Residue swaps in a nanobody against a putative ComF operon protein

The target was a putative ComF operon protein from Carboxydothermus, possibly a single domain of it.

Target sequence: MPVLRNYTEEVVDEILQEILPTQDVCKCERCLLDIKAIALNQLPPKYVVTDKGEVITRLNFTKIADRTEVLTAVLRAIDKVKKNPSH

Starting nanobody, numbered sequentially along the chain: QVQLVESGGGLAKPGGSLRLSCVATGTVRNVLVRGWYRQAPGKDRELVAEIWLRGTIYYADSVKGRFTISRDDAKNAVYLQMSDLKSEDTAVYYCNIIMLPFGSSGTTYDEYWGQGTRVTVSS

Modelled complex:
Amino acid sequence: MPVLRNYTEEVVDEILQEILPTQDVCKCERCLLDIKAIALNQLPPKYVVTDKGEVITRLNFTKIADRTEVLTAVLRAIDKVKKNPSH
Amino acid sequence: QVQLVESGGGLAKPGGSLRLSCVATGTVRNVLVRGWYRQAPGKDRELVAEIWLRGTIYYADSVKGRFTISRDDAKNAVYLQMSDLKSEDTAVYYCNIIMLPFGSSGTTYDEYWGQGTRVTVSS
């Protein structure tokens, strides 16, 4: 069955998993969601339709600016939550 | 300071294979992403493949199934095995890495590029 997905959200999730272990920021559920929300609000959504359960292998993110834009937004979001934790 | 040196480019026939190598030298630490990009004449530089710290790999749709990225962390190296080459693969291929300086710098990262290695696919 087809599902609607936001690729930008999935890329943010991937980047957070990669970098959060190296960051000195609160990792409670609320702070993590706040980081994700702040980052997503700085990024354009990229909606795609895939089959349910399809892995993230059909993505057309080929521009370097897209990757670094997401990385920058995530790093800024982490910094904001460091300074003002949600808990 | 980090330097990236690509090798393995050259001339290939359609259907042929090449293996690109990129070795990083200098103070290489906290590498988040290793990648290969390419730029054909008159086109923007585009992602070909990248491999992330935890091992997640992304490929451009145009090379999926034909190219394989791999890494050797002990040698600070990343490789691109290119198979079933097509004329559309003709480009200068660039190695790229992104490093997080000291893991907790917050809002900055270091990005490095190689000088590029030319791949030409023609009959």
């Amino acid at each position: 069955m087809p599902v609607l997905r936001n690729y930008t959200e999935e890329v943010v999730d991937e980047i957070l998993q990669e970098i959060l272990p190296t960051q000195d920021v609160c990792k409670c559920e609320r702070c993590l969601l706040d980081i994700k929300a702040i980052a997503l609000n700085q990024l354009p959504p990229k909606y795609v339709v895939t089959d349910k359960g399809e892995v993230i292998t059909r993505l057309n993110f080929t521009k370097i600016a897209d990757r670094t834009e997401v990385l920058t937004a995530v790093l800024r979001a982490i910094d904001k939550v460091k300074k003002n934790p949600s808990h | 300071q980090v330097q990236l040196v690509e090798s393995g480019g050259g001339l290939a026939k359609p259907g042929g294979s090449l293996r690109l190598s990129c070795v990083a030298t200098g103070t290489v630490r906290n590498v988040l992403v290793r990648g290969w990009y390419r730029q054909a004449p008159g086109k923007d530089r585009e992602l070909v493949a990248e491999i992330w710290l935890r091992g997640t790999i992304y490929y451009a749709d145009s090379v999926k199934g034909r190219f394989t990225i791999s890494r050797d962390d002990a040698k600070n190296a990343v490789y691109l095995q290119m198979s079933d080459l097509k004329s559309e693969d003709t480009a200068v291929y660039y190695c790229n890495i992104i490093m997080l300086p000291f893991g907790s710098s917050g809002t900055t990262y270091d990005e490095y590029w190689g000088q590029g290695t030319r791949v030409t696919v023609s009959s």

Every structure and binding outcome here was predicted by computation, and none was measured.

The first step swapped the binder's leucine 32 to isoleucine, isoleucine 98 to arginine and tyrosine 109 to aspartate. All three had touched target Leu71, along with Ile19, Arg67 and Thr68, respectively. The predicted effect, judged against the parent sequence, was a large reduction in binding. No reliable pose emerged, perhaps because two charges now faced a greasy patch.

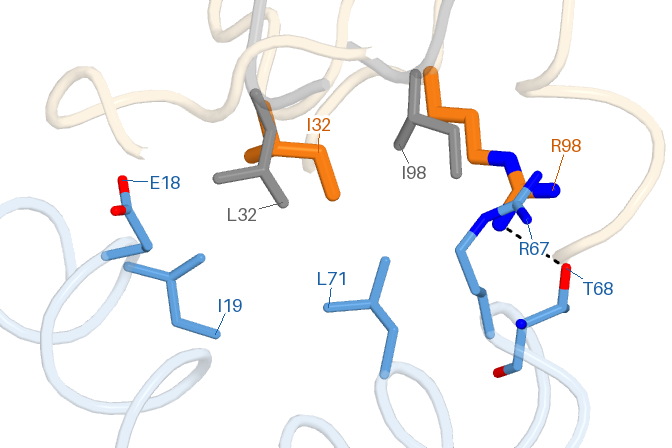
Isoleucine 98 to arginine and leucine 32 to isoleucine, with old side chains gray, new ones orange, and target Ile19, Arg67 and Leu71 blue. Throughout, dashed lines are the polar contacts of just the one model drawn; the description keeps to bonds found in a majority of the models.

The next step swapped leucine 53 to arginine in CDR2 and glycine 103 to threonine in CDR3. Leu53 had grazed target Glu18, and Gly103 had no steady partner. With these swaps, the binder was expected to bind less avidly. Its placement was too uncertain to show why.

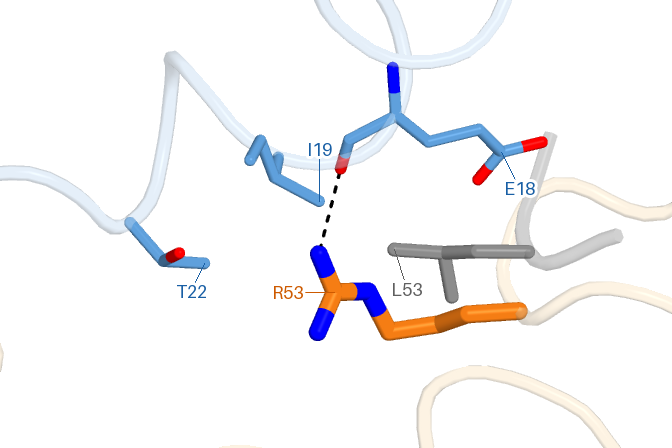
Leucine 53 to arginine, with target Glu18, Ile19 and Thr22.

Three CDR3 swaps followed: glycine 103 to tyrosine, serine 104 to alanine and tyrosine 109 to phenylalanine. Ser104 had brushed target Lys82, and Tyr109 had rested on target Thr68 and Leu71. Incorporating them left predicted affinity about the same, and the parent sequence stayed. Phe109 added target Thr72 and Leu75 to its contacts, and Tyr103 reached target Asp24, so extra contacts alone did not ensure a gain.

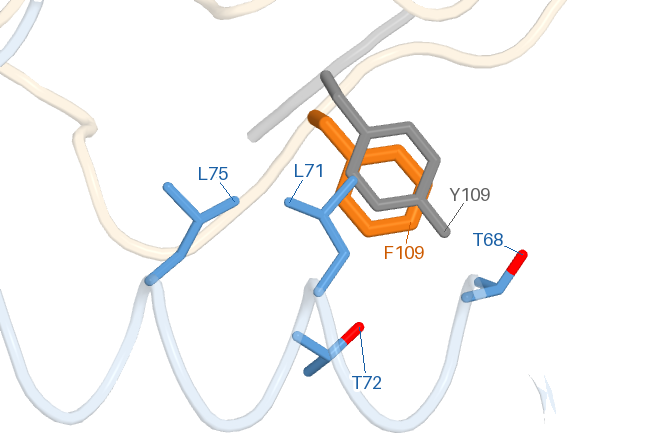
Tyrosine 109 to phenylalanine, with target Thr68, Leu71, Thr72 and Leu75.

Leucine 53 to phenylalanine was then paired with glycine 103 to asparagine, at positions that had made little or no contact. The computed effect on binding was a reduction. The model settled on no pose, leaving the cause open.

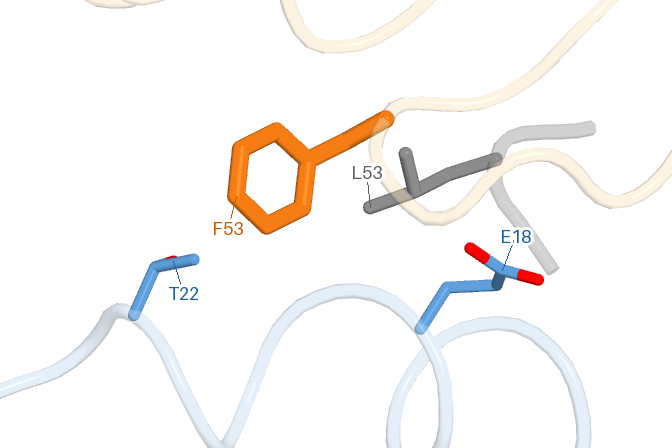
Leucine 53 to phenylalanine, with target Glu18 and Thr22.

Another step swapped valine 33 to aspartate in CDR1 and serine 104 to lysine. The old residues had lightly touched target Arg67 and Lys82, respectively. This binder was predicted to bind less avidly. Although the aspartate offered a charge opposite to that arginine's, no dependable complex formed in the model.

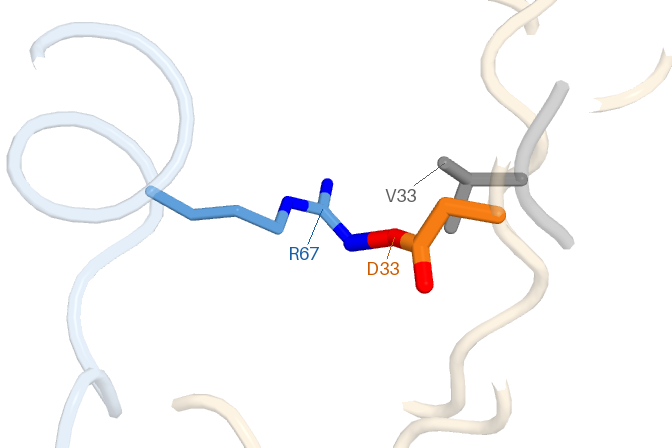
Valine 33 to aspartate, with target Arg67.

Next came leucine 32 to tyrosine and isoleucine 98 to glutamate, replacing two residues that lay against target Leu71. Incorporating them sharply reduced predicted affinity, and the pose became uncertain. Both steps that altered this pair fared very poorly, suggesting that the patch favored the original nonpolar side chains.

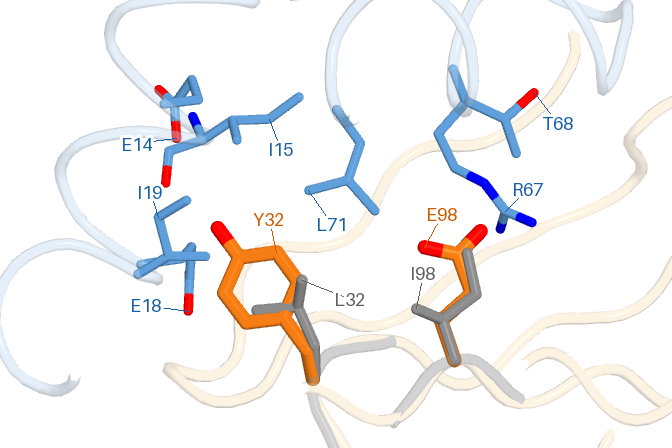
Leucine 32 to tyrosine and isoleucine 98 to glutamate, laid onto the earlier design's pose, with target Ile19, Arg67 and Leu71.

The following step swapped serine 104 to alanine, serine 105 to aspartate and tyrosine 109 to histidine. Only the tyrosine had made substantial contact, with target Thr68 and Leu71. The modelled effect was weaker binding. No firm pose was available, though a smaller, more polar ring may have covered that leucine less well.

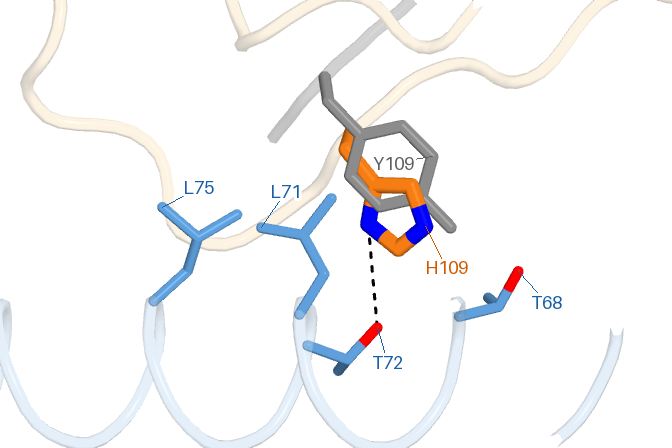
Tyrosine 109 to histidine, with target Thr68, Leu71, Thr72 and Leu75.

Leucine 32 to isoleucine, leucine 53 to tyrosine and glycine 103 to valine were tried together. Of the old residues, only Leu32 had been well seated, on target Ile19 and Leu71. The binder was expected to hold the target less tightly. Without a trustworthy pose, no single swap could be blamed.

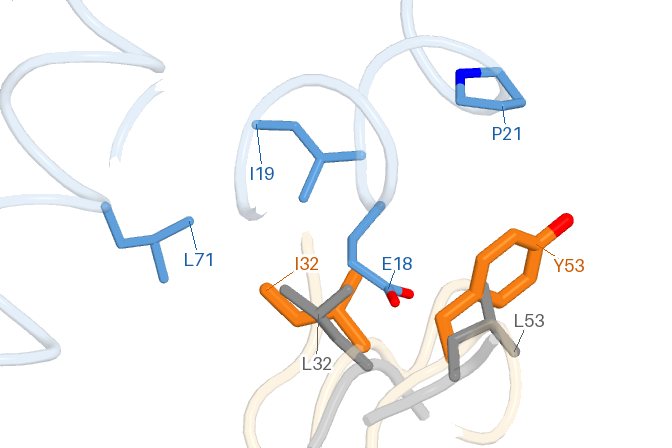
Leucine 32 to isoleucine and leucine 53 to tyrosine, with target Glu18, Ile19 and Leu71.

Leucine 53 to arginine, beside target Glu18, was then combined with glycine 103 to tyrosine, which replaced a residue with no steady contact. Incorporating them lowered predicted affinity and left the placement unresolved. Tyr103 had appeared in a neutral variant, whereas every replacement of Leu53 had accompanied a loss, which cast suspicion on position 53.

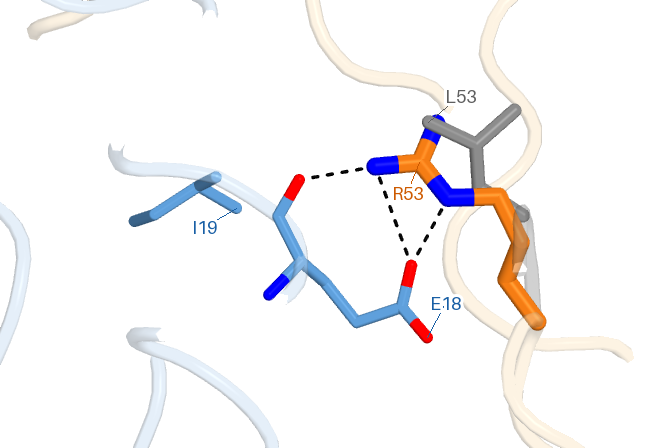
Leucine 53 to arginine, with target Glu18 and Ile19.

The next step swapped valine 33 to tyrosine, phenylalanine 102 to tyrosine and, in CDR3, glutamate 111 to glutamine. Val33 had grazed target Arg67, Glu111 had formed a salt bridge with it, and Phe102 had no lasting contact. The predicted effect was a large improvement in binding, and this became the parent sequence.

Tyr33 lay against target Ile64 and Arg67, while Gln111 only brushed target Ile64 and Thr68, and Tyr102 stayed unengaged. In the framework, binder Asp44 gained a salt bridge to target Lys63, and binder Tyr37 lost its hydrogen bond to Arg67. The new ring plausibly filled space that valine could not, although no swap was tested alone.

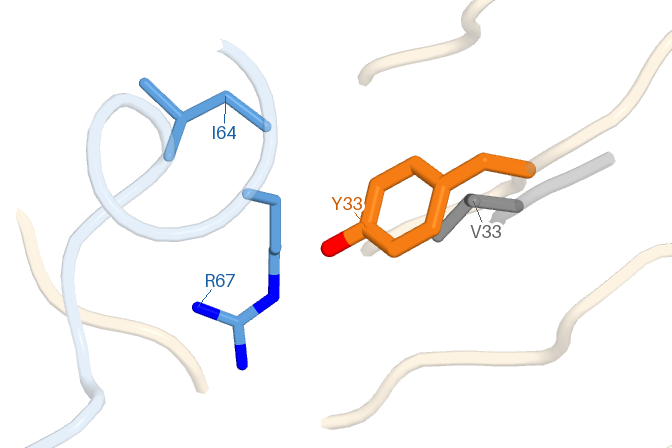
Valine 33 to tyrosine, with target Ile64 and Arg67.

Tyrosine 33 to phenylalanine came next, with tyrosine 58 to threonine in CDR2. Tyr33 had spanned target Ile64 and Arg67, and Tyr58 had no steady partner. The binder was expected to bind far less avidly. Phe33 kept only Arg67, Thr58 found no partner, and the binder lost its Asp44 salt bridge and a hydrogen bond from Thr56 to target Glu18. The Tyr33 hydroxyl may have helped set the binder's position.

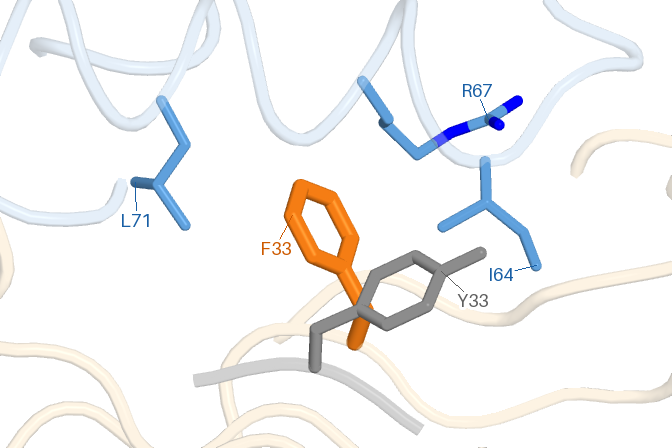
Tyrosine 33 to phenylalanine, with target Ile64, Arg67 and Leu71.

Tyrosine 33 to phenylalanine was also paired with tyrosine 109 to phenylalanine, removing hydroxyls from the rings on target Ile64 and Arg67 and on target Thr68 and Leu71. Incorporating both greatly reduced predicted affinity. Phe109 again reached target Thr72 and Leu75, but Phe33 again lost Ile64, and binder Asp44 and Leu47 let go of target Lys63 and Thr62. The repetition strengthened the case for tyrosine at position 33.

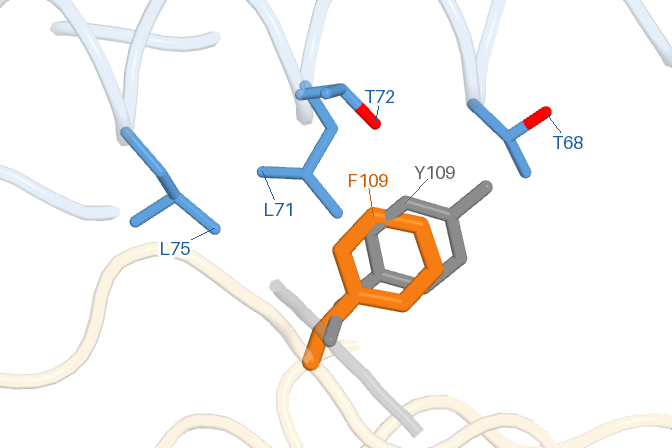
Tyrosine 109 to phenylalanine, with target Thr68, Leu71, Thr72 and Leu75.

Another step combined arginine 54 to asparagine in CDR2 with tyrosine 109 to phenylalanine, over target Thr68 and Leu71. Arg54 had leaned on target Glu18 and made hydrogen bonds to it and to the backbone of target Gln17. The computed effect was a steep drop in binding, with no reliable pose. Asparagine may have been too short to stand in for arginine, though Phe109 could also have contributed.

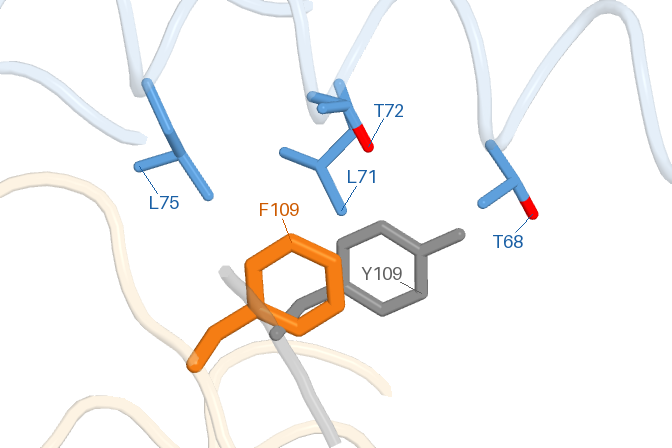
Tyrosine 109 to phenylalanine, with target Thr68, Leu71, Thr72 and Leu75.

Tyrosine 58 to valine and, in CDR3, proline 101 to valine then replaced two residues without steady contacts. This binder was predicted to bind more avidly and became the parent sequence. Val58 settled against target Arg58, while Val101 stayed free. Binder Thr107 left target Asp79 to rest on target Leu75 and hydrogen bond with target Gln23. Removing the proline may have let the loop adjust, but the two swaps could not be separated.

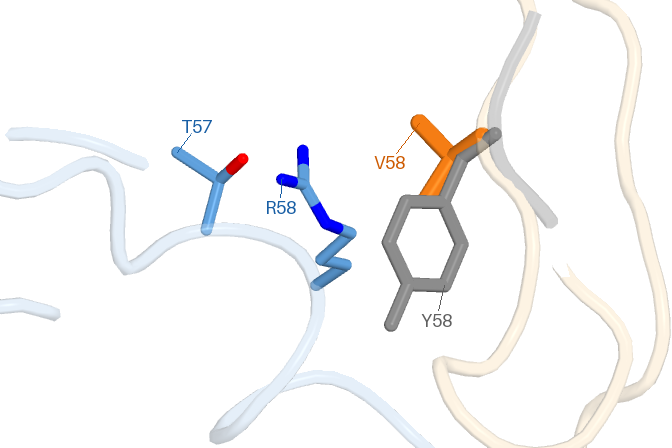
Tyrosine 58 to valine, with target Thr57 and Arg58.

The following step swapped threonine 107 to methionine and tyrosine 109 to leucine in CDR3. Besides their nonpolar contacts, the old residues had made hydrogen bonds to target Gln23 and Thr72, respectively. Incorporating the swaps cut predicted affinity severely. No clear pose remained, perhaps because both hydroxyls and an aromatic ring had gone.

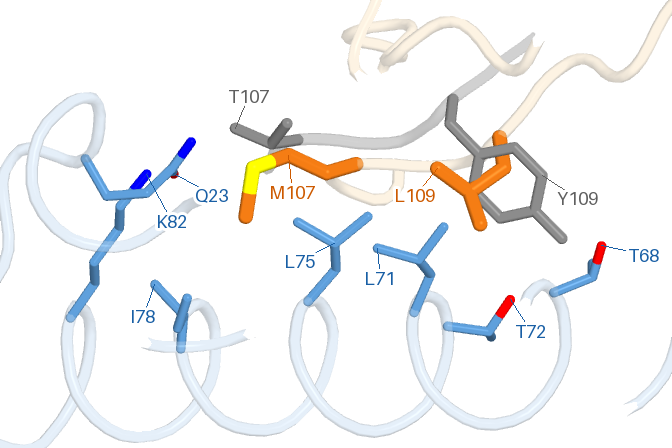
Tyrosine 109 to leucine and threonine 107 to methionine, with target Gln23, Leu71, Thr72 and Leu75.

Next were tyrosine 33 to valine, leucine 53 to arginine and, in CDR2, threonine 56 to serine. Tyr33 had covered target Ile64 and Arg67, hydrogen bonding to the latter, while Thr56 and the Leu53 backbone had bonded to target Glu18. The modelled effect was a large reduction in binding. Arg53 bonded to the Glu18 backbone, but Ser56 barely reached the target. Val33 and binder Tyr37 both lost Ile64, and binder Leu47 lost target Thr62, again suggesting that Tyr33 supported the framework contacts.

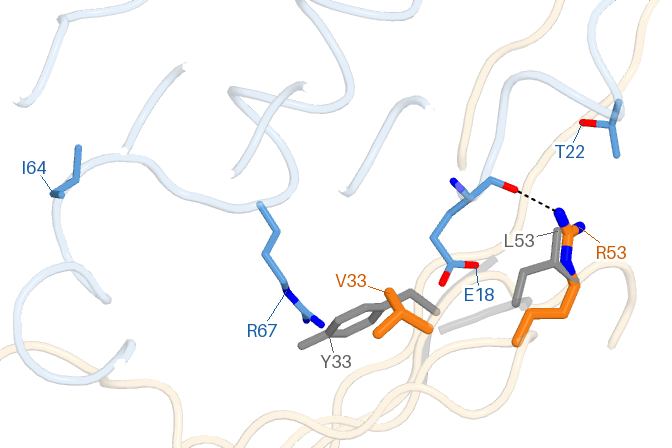
Leucine 53 to arginine and tyrosine 33 to valine, with target Glu18, Ile64 and Arg67.

Serine 105 to aspartate was then paired with glutamine 111 to leucine. Ser105 had skimmed target Asp79 and Lys83, and Gln111 had skimmed target Ile64 and Thr68. The binder was expected to bind more tightly and became the parent sequence. Leu111 nestled against Ile64, and binder Asp44 drew against target Lys63, while Asp105 remained marginal. The nonpolar match of leucine with isoleucine was the likelier cause, though it was not isolated.

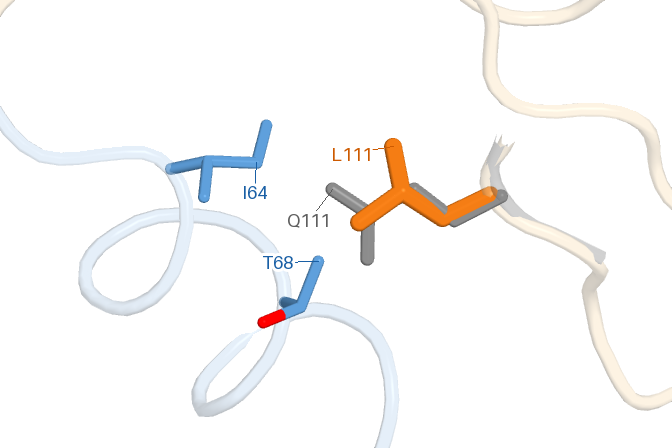
Glutamine 111 to leucine, with target Ile64 and Thr68.

A further step swapped threonine 56 to lysine, valine 58 to tryptophan and threonine 107 to phenylalanine. The threonines had hydrogen bonded to target Glu18 and Gln23, respectively, and Val58 had touched target Arg58. Incorporating these swaps greatly reduced predicted affinity. Lys56 formed a salt bridge with target Glu14 and Phe107 lay on target Gln23 and Leu75, but both hydrogen bonds vanished. Trp58 made only glancing contacts, and binder Leu100 lost target Thr22. The larger side chains apparently fitted less well.

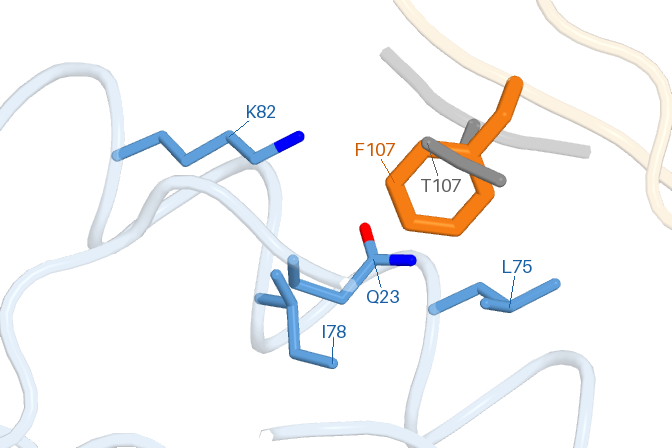
Threonine 107 to phenylalanine, with target Gln23, Leu75, Ile78 and Lys82.

The best design carried Tyr33, Val58, Val101, Tyr102, Asp105 and Leu111. It had a confidently modelled interface and was predicted to bind far better than the starting nanobody.

Final sequence: QVQLVESGGGLAKPGGSLRLSCVATGTVRNVLYRGWYRQAPGKDRELVAEIWLRGTIVYADSVKGRFTISRDDAKNAVYLQMSDLKSEDTAVYYCNIIMLVYGSDGTTYDLYWGQGTRVTVSS

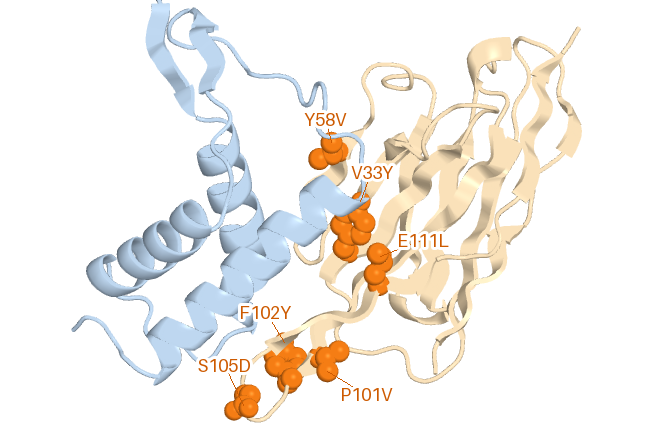
The final complex, with the target pale blue, the binder pale orange and the side chains that differ from the start as orange spheres.

The predictions favored nonpolar cover for the target's helical surface, with binder Leu32, Ile98 and Tyr109 on target Leu71, and binder Tyr33, Tyr37, Leu111 and Trp113 on target Ile64. Position 33 did best as tyrosine, which also met target Arg67. Polar contacts surrounded this core: binder Glu50 paired with target Arg67, binder Asp44 with target Lys63, and the binder's Leu47 backbone with target Thr62. Binder Trp52, Leu53, Arg54 and Thr56 gathered around target Glu18, while compact side chains suited binder positions 58 and 107, with valine on target Arg58 and threonine bonded to target Gln23.

With the caution that every swap was tested in combination, the predictions argued against placing charges on target Leu71, replacing binder Leu53 or Arg54, removing the Tyr33 hydroxyl or the ring at position 109, and trading the hydrogen bonding threonines for bulkier residues.